The target is a YopX protein domain-containing protein, or possibly one domain of it: MNREIKFRGQKIDTKEWVYGTVAYSEDKKRVYIVEFLEVNRDVDYCFHEVAPKTVGQHTGFKDKNEKSIYEGDILRDEVDNICIVTFIKEWGMFWTISVEEYRAYEAIGIDALDIELVYTFHLENGAFKITGNIYENPKILE

The starting design is a 70-residue minibinder with three helices: SRVERFIYGIERTRNLPQFRRPLDLVLAHAQRKVEREGTPRARARLAEVRNHLAIFAVVAPEVEARRRAQ

Predicted structure:
Amino acid sequence: MNREIKFRGQKIDTKEWVYGTVAYSEDKKRVYIVEFLEVNRDVDYCFHEVAPKTVGQHTGFKDKNEKSIYEGDILRDEVDNICIVTFIKEWGMFWTISVEEYRAYEAIGIDALDIELVYTFHLENGAFKITGNIYENPKILE
Amino acid sequence: SRVERFIYGIERTRNLPQFRRPLDLVLAHAQRKVEREGTPRARARLAEVRNHLAIFAVVAPEVEARRRAQ
């Protein structure tokens, strides 16, 4: 059974992160994260409109501090190498790739990647730490 | 070294059999780049990928065997 919240997004008004399931407006132009709230043994729902570009899926893995790793997270290893958690559409899976590779993938696609094999196990082995994400730290991409 | 970090990653990974498919995808990708581009860089990358797969084929079963013996 999946116990992790599956998605996150940044609220368009406050820039705060919310976690939950994804819902779309009927015309599909707006995206919401739907949060469960438990109030006095009742369950309520809050719909938070989020910036579509910030919506990211939980990878199913956690970092060394037991924090859930999401699409767009920046990971750092013990020798200060950094990588970005990226969904490789052509393979239908999450990978950790360098900042340079992330920019190339976003601009050109998979043919721009060499994919560093040393990073193959980053998501599984729990040895790396989340140090930010590309939405709160956009200068890493410039 | 990159090889040492790769071996270190294998030793810390709990579900090694599940990584065969991701590694095969990287291999196929490197092969396609050689076919499409034909550059010395693409060929060097393919050689590196093949070397890492050969290492995985040796090291992963050894790690799994040690885990079962304990």

The site on the target includes a helical region carrying Leu117, Val118, Phe121 and Glu124, strand residues Met93 and Trp95, and loops bearing Trp91 and Asp114. It offers greasy and aromatic surface alongside acidic groups. Everything said here about structure and binding comes from computational prediction, with nothing measured.

Every substitution is made in the binder, and the residues it is said to contact belong to the target. Each variant is built on, and compared with, the current lead, which at first is the starting design.

## Variant 1: position 8

Tyr8, in helix 1, only grazes the target's Glu78. Is the Tyr8 to Arg variant predicted to be the better binder?

Prediction: No, it is comparable, and the lead stays. Arg8 forms a salt bridge with Glu78, but a charge pair at the edge of a site may gain little over contact with water.

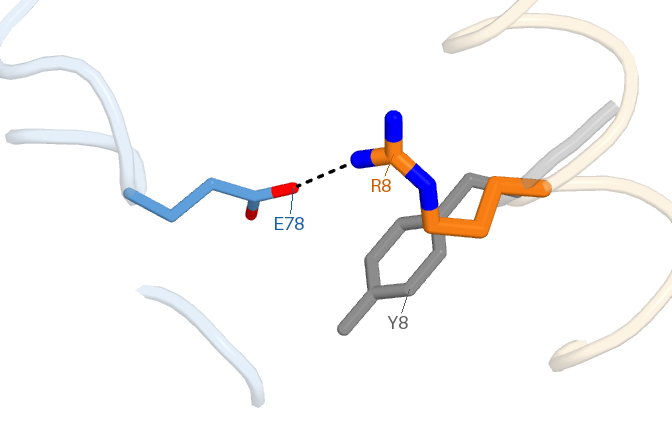
Tyr8 to Arg beside Glu78, with the old side chain in gray, the new one in orange and target residues in blue. Here and below, any dashes link polar atoms that lie close in one sampled model; the text follows the consensus of the predictions, so the two can differ.

## Variant 2: position 22

Pro22, in helix 2, rests against Met93 and Trp95. Is the Pro22 to Lys variant expected to bind worse than the current lead?

Prediction: No, it binds better and becomes the lead. Lys22 keeps both contacts, reaches Phe121, hydrogen-bonds to the backbone of Phe94 and Thr120, and pairs with Glu124. Lysine probably suits this spot because its carbon chain can lie along hydrophobic residues while its charged tip finds oxygens.

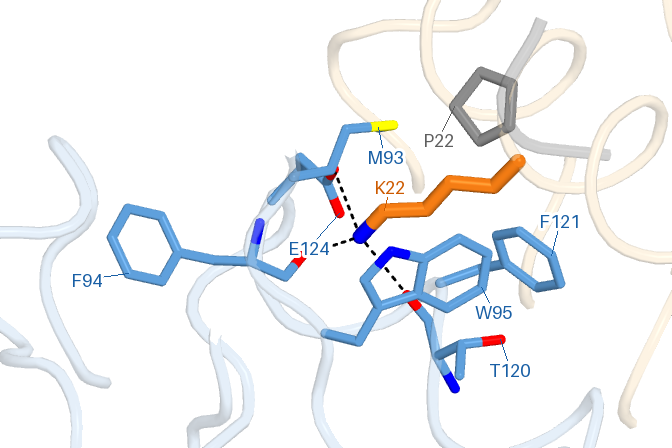
Pro22 to Lys, with Met93, Phe94, Trp95, Thr120, Phe121 and Glu124.

## Variant 3: positions 18 and 45

Gln18, in helix 2, touches Met93 and hydrogen-bonds to Glu124. Arg45, in helix 3, lies against Asp114 and bonds to the Ile115 backbone. Any predicted binding penalty from Gln18 to Arg with Arg45 to Tyr?

Prediction: None; it is a bonus, and both are carried forward. Arg18 makes a salt bridge with Glu124, reaches Phe61 and bonds to the Phe94 backbone. Tyr45 keeps the old contacts and also packs against Ile115. The added charge pair and the added packing could each contribute.

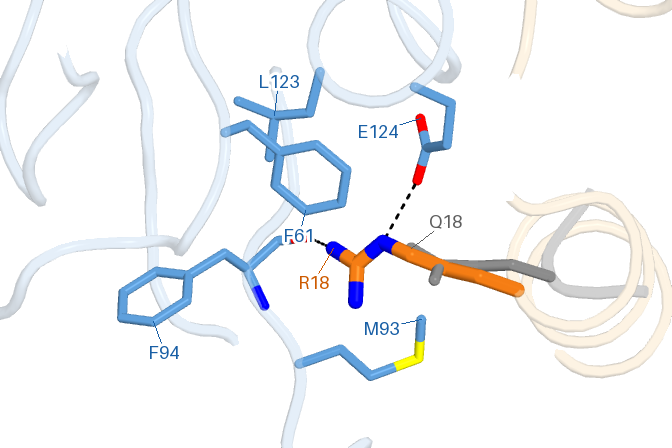
Gln18 to Arg, with Phe61, Met93, Phe94, Leu123 and Glu124.

## Variant 4: positions 12 and 45

Arg12, in helix 1, touches Ala127, while Tyr45 contacts Asp114 and Ile115. What is the computed net effect of Arg12 to Lys with Tyr45 to Phe?

Prediction: A net loss in binding, so the lead stays. Lys12 moves to Asn125. Phe45, lacking a hydroxyl, loses the backbone bond and the packing with Ile115, and the binder's Lys22 loses its salt bridge to Glu124. The missing hydroxyl is a plausible cause, though it is not tested alone.

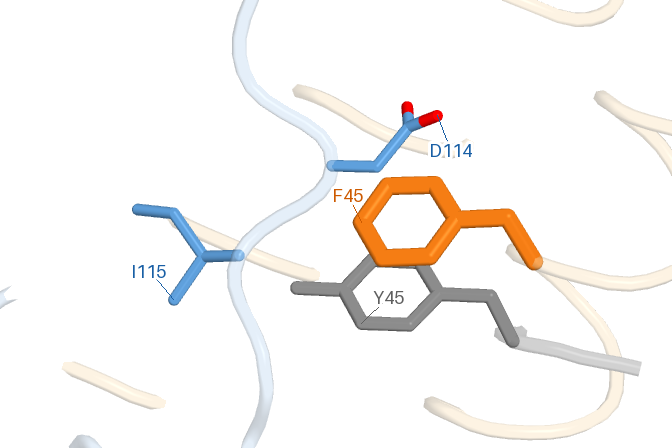
Tyr45 to Phe, with Asp114 and Ile115.

## Variant 5: positions 12 and 48

Arg12 still touches Ala127, and Glu48, in helix 3, just brushes Leu117. Is the variant with Arg12 to Thr and Glu48 to Val predicted to bind better?

Prediction: No, about the same, and neither is kept. Thr12 hydrogen-bonds to Asn125, while Val48 stays at the fringe of Leu117. Both positions appear peripheral, which points toward position 45 as the source of the previous loss.

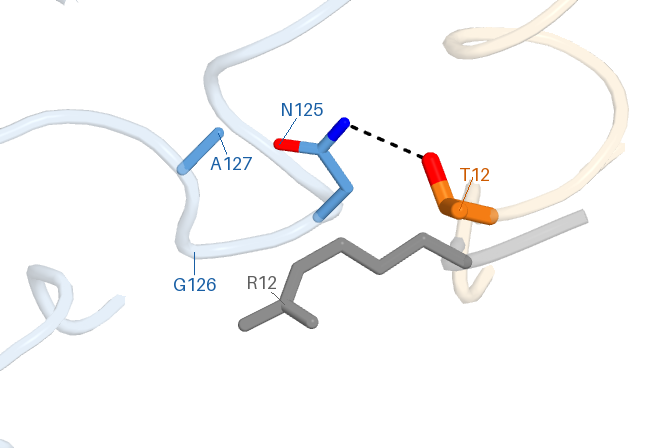
Arg12 to Thr, with Asn125, Gly126 and Ala127.

## Variant 6: positions 9 and 66

Gly9, in helix 1, scarcely meets Asn125, and Arg66, in helix 3, has no lasting target contact. Is binding expected to be worse with Gly9 to Tyr and Arg66 to Ala?

Prediction: No, it is better, and both join the lead. Tyr9 packs against His122 and Phe128, while Ala66 stays clear of the target. A ring filling space that glycine leaves empty is the likely explanation, although the two substitutions are not separated.

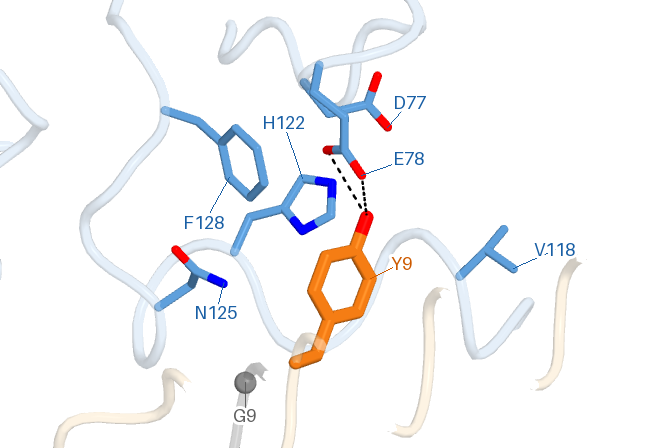
Gly9 to Tyr, with Asp77, Glu78, Val118, His122, Asn125 and Phe128.

## Variant 7: positions 25 and 33

In helix 2, Leu25 lies against Trp91 and Trp95, and Lys33 bonds to the Asp111 backbone and pairs with Asp114. Any modelled binding penalty from Leu25 to Val with Lys33 to His?

Prediction: Yes, a large one, and the lead stays. Val25 reaches only Trp91, His33 hardly touches Asp111, and the binder shifts on the target. Both new side chains may be too short, and histidine, being mostly neutral, is a weaker partner for aspartate.

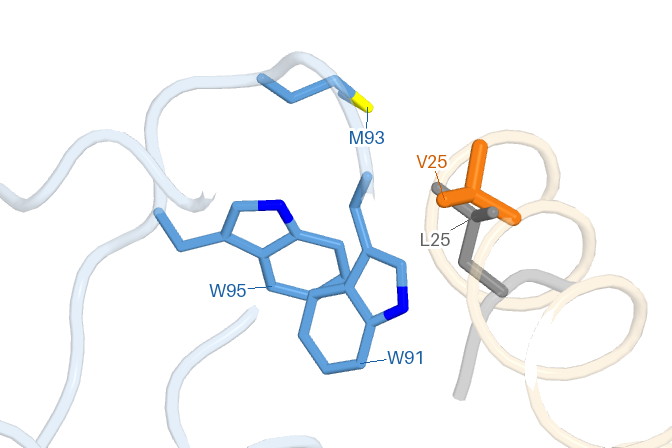
Leu25 to Val, with Trp91, Met93 and Trp95.

## Variant 8: positions 2 and 19

Arg2, in helix 1, rests on Val118, and Phe19, in helix 2, on Phe121. What net effect is predicted for Arg2 to Tyr with Phe19 to Leu?

Prediction: A large net loss in binding, so neither is kept. Tyr2 makes no stable target contact, while Leu19 still meets Phe121. The lost Val118 contact, the loss of ring-to-ring packing, or both could be responsible.

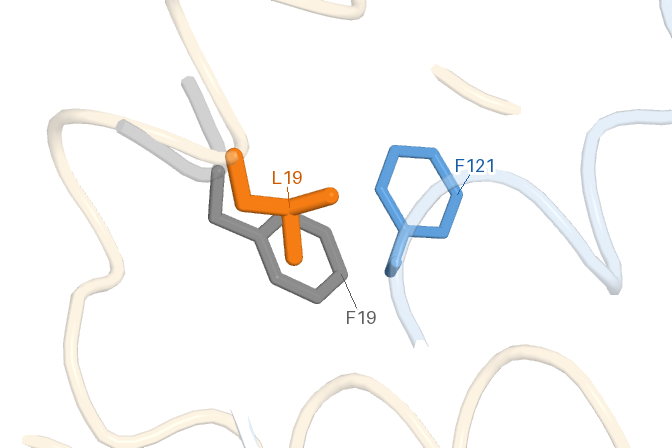
Phe19 to Leu, beside Phe121.

## Variant 9: position 49

Val49, in helix 3, now only skims Leu117. Is the Val49 to Leu variant predicted to be the better binder?

Prediction: Yes, and it becomes the lead. Leu49 packs against Leu117, its extra reach apparently closing a hydrophobic gap. Elsewhere, the binder's Tyr9 gains packing and a backbone hydrogen bond with Val118, so some benefit may be indirect.

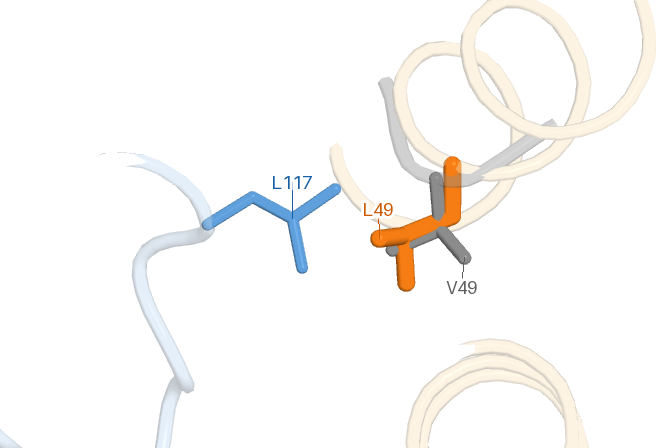
Val49 to Leu, beside Leu117.

## Variant 10: positions 23 and 49

Leu23, in helix 2, contacts Leu117 and Phe121, and Leu49 contacts Leu117. Is the variant with Leu23 to Gln and Leu49 to Ile expected to bind worse?

Prediction: Yes, far worse, and the lead stays. Both new residues touch Leu117, but Gln23 loses Phe121, and the binder's Tyr9 loses its Val118 backbone bond. A polar amide probably fits this greasy patch poorly, though isoleucine's different branching may also matter.

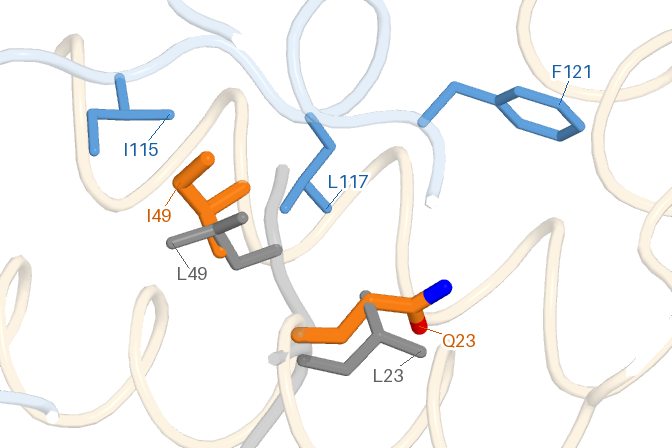
Leu23 to Gln and Leu49 to Ile, with Ile115, Leu117 and Phe121.

## Variant 11: position 19

Phe19 remains against the target's Phe121. Any computed binding penalty from Phe19 to Gln alone?

Prediction: Yes, a penalty, so Phe19 stays. Gln19 still touches Phe121 and adds a hydrogen bond to Thr120, but the binder's Tyr9 and Arg18 each lose a bond to the target backbone. Together with the Leu19 variant, this suggests that an aromatic ring is the better partner for Phe121.

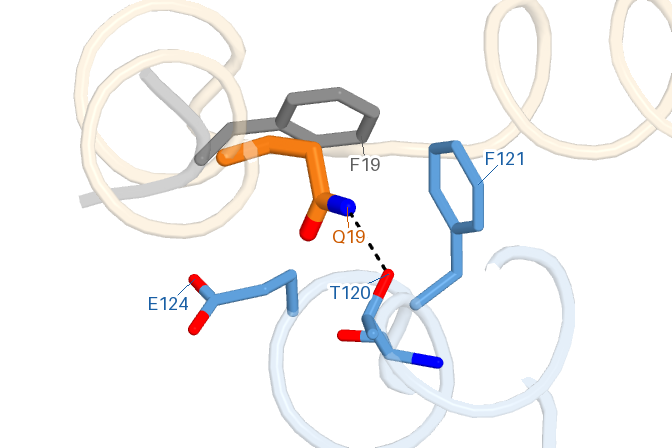
Phe19 to Gln, with Thr120, Phe121 and Glu124.

## Variant 12: positions 18 and 22

Arg18 and Lys22 both pair with Glu124, bond to the target backbone and lie across Met93 and nearby aromatic residues. What is the predicted net effect of Arg18 to Thr with Lys22 to Ala?

Prediction: A large net loss in binding, and the lead stays. Thr18 only grazes Met93, and Ala22 retains just Trp95. Short, uncharged side chains give up both salt bridges and most of the packing, which likely accounts for the loss.

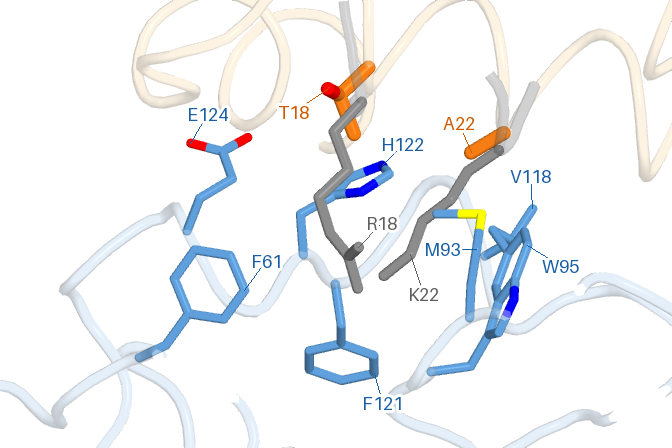
Arg18 to Thr and Lys22 to Ala, with Phe61, Met93, Trp95, Phe121 and Glu124 among the target residues.

## Variant 13: positions 6 and 25

Phe6, in helix 1, packs against Phe121, and Leu25 against Trp91 and Trp95. Is the variant with Phe6 to Lys and Leu25 to Phe predicted to bind better?

Prediction: No, far worse, and neither is kept. No reliable bound arrangement emerges, so contacts cannot explain the result. A charge beside Phe121 or a ring crowding the tryptophans might each be to blame.

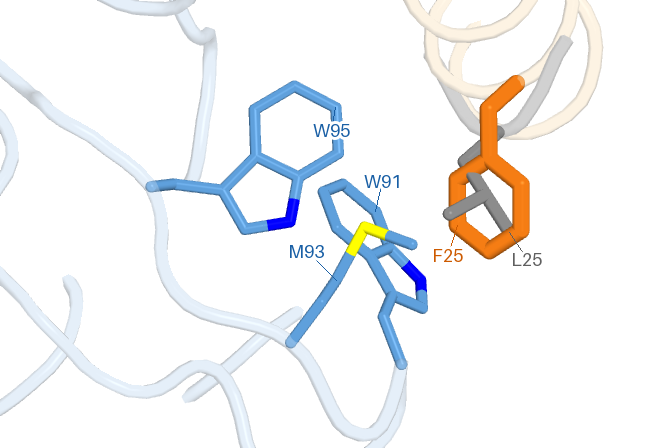
Leu25 to Phe, with Trp91, Met93 and Trp95.

## Variant 14: positions 14 and 45

Arg14, in the loop after helix 1, hydrogen-bonds to the backbone of Lys62, Leu123 and Glu124. Tyr45 lies against Asp114 and bonds to the Ile115 backbone. Is binding expected to be worse with Arg14 to Ile and Tyr45 to Ile?

Prediction: Yes, far worse, and the lead stays. Ile14 hardly reaches Glu124, and Ile45 keeps only Asp114. Neither side chain can donate a hydrogen bond, so two anchors to the target backbone probably give way together.

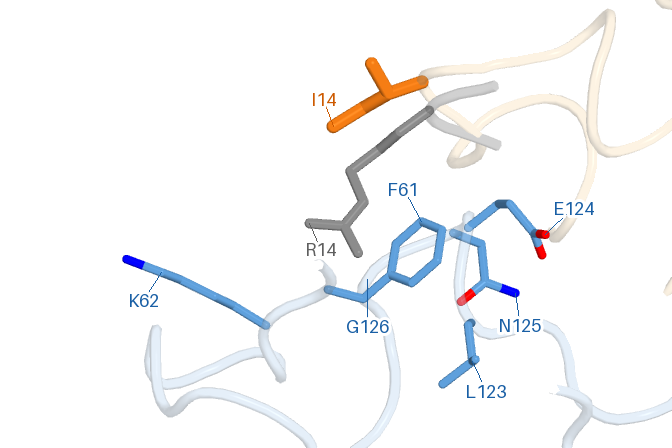
Arg14 to Ile, with Phe61, Lys62 and Leu123 through Gly126.

## Variant 15: position 9

Tyr9 bonds to the Val118 backbone and packs against Val118, Phe121, His122 and Phe128. Any predicted binding penalty from Tyr9 to Phe?

Prediction: Yes, a penalty, so Tyr9 stays. Phe9 keeps most of the packing but loses the backbone bond and His122. Since only the hydroxyl is removed, it appears to contribute beyond what the ring provides.

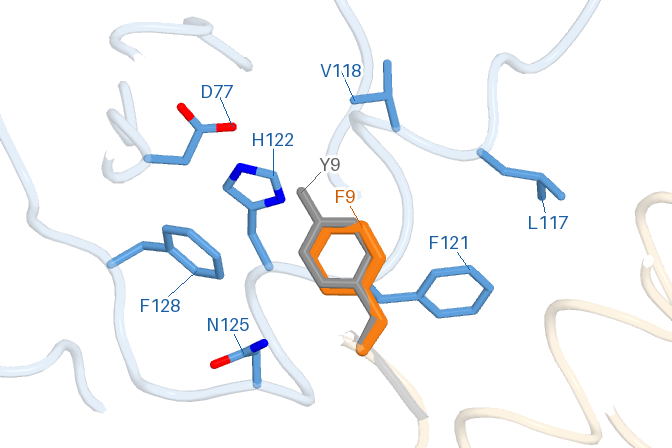
Tyr9 to Phe, with Val118, Phe121, His122 and Phe128 among the target residues.

## Variant 16: position 14

Arg14 still ties the binder's loop to the backbone of Lys62, Leu123 and Glu124. What is the modelled net effect of Arg14 to Leu alone?

Prediction: A large net loss in binding, so Arg14 stays. Leu14, like Ile14, only brushes Glu124, and the binder's Phe6 and Tyr9 also lose contacts. Arginine's long, multiple-donor side chain likely reaches backbone oxygens that neither hydrocarbon can satisfy.

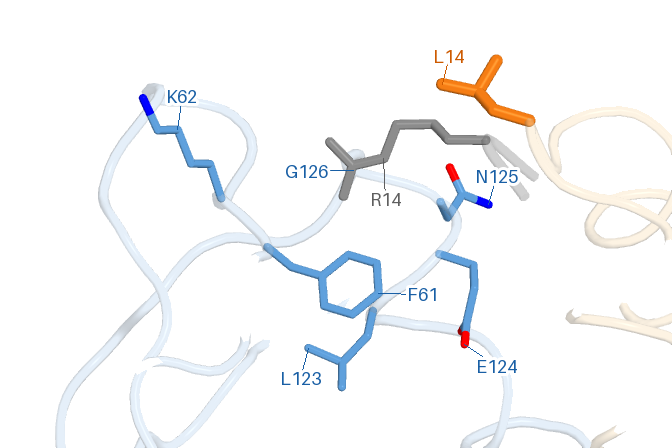
Arg14 to Leu, with Phe61, Lys62 and Leu123 through Gly126.

## What this target wants

The best design overall is variant 9, which has a confidently modelled interface and is predicted to bind far better than the starting design. It carries Gly9 to Tyr, Gln18 to Arg, Pro22 to Lys, Arg45 to Tyr, Val49 to Leu and Arg66 to Ala.

Its sequence is: SRVERFIYYIERTRNLPRFRRKLDLVLAHAQRKVEREGTPRARAYLAELRNHLAIFAVVAPEVEAARRAQ

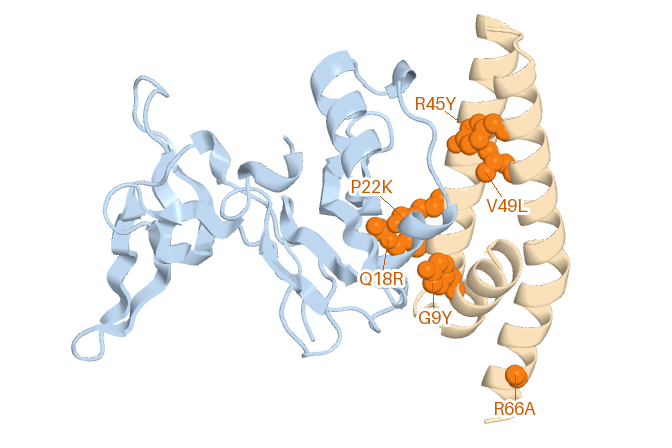
The whole final complex, with the target in pale blue, the binder in pale orange and side chains that differ from the start as orange spheres.

The predictions favor hydrophobic cover for the target's Leu117, Phe121, Trp91 and Trp95, supplied by aromatic rings at binder positions 6 and 19 and leucines at 23, 25 and 49. Around that core they favor long, positive side chains: Arg18 and Lys22 for the target's Glu124, and Lys33 for its Asp114. They also favor donors that reach the target backbone, namely Arg14, Tyr9 and probably Tyr45. Support is firmest at binder positions 9, 14, 19, 22 and 49, each of which is changed alone.

The changes to avoid, on these predictions, are removing those donors, shortening the positive side chains, and replacing core hydrophobic residues with polar ones, even when a new hydrogen bond appears. The substitutions tried at peripheral binder positions 8, 12 and 48 bring no predicted gain.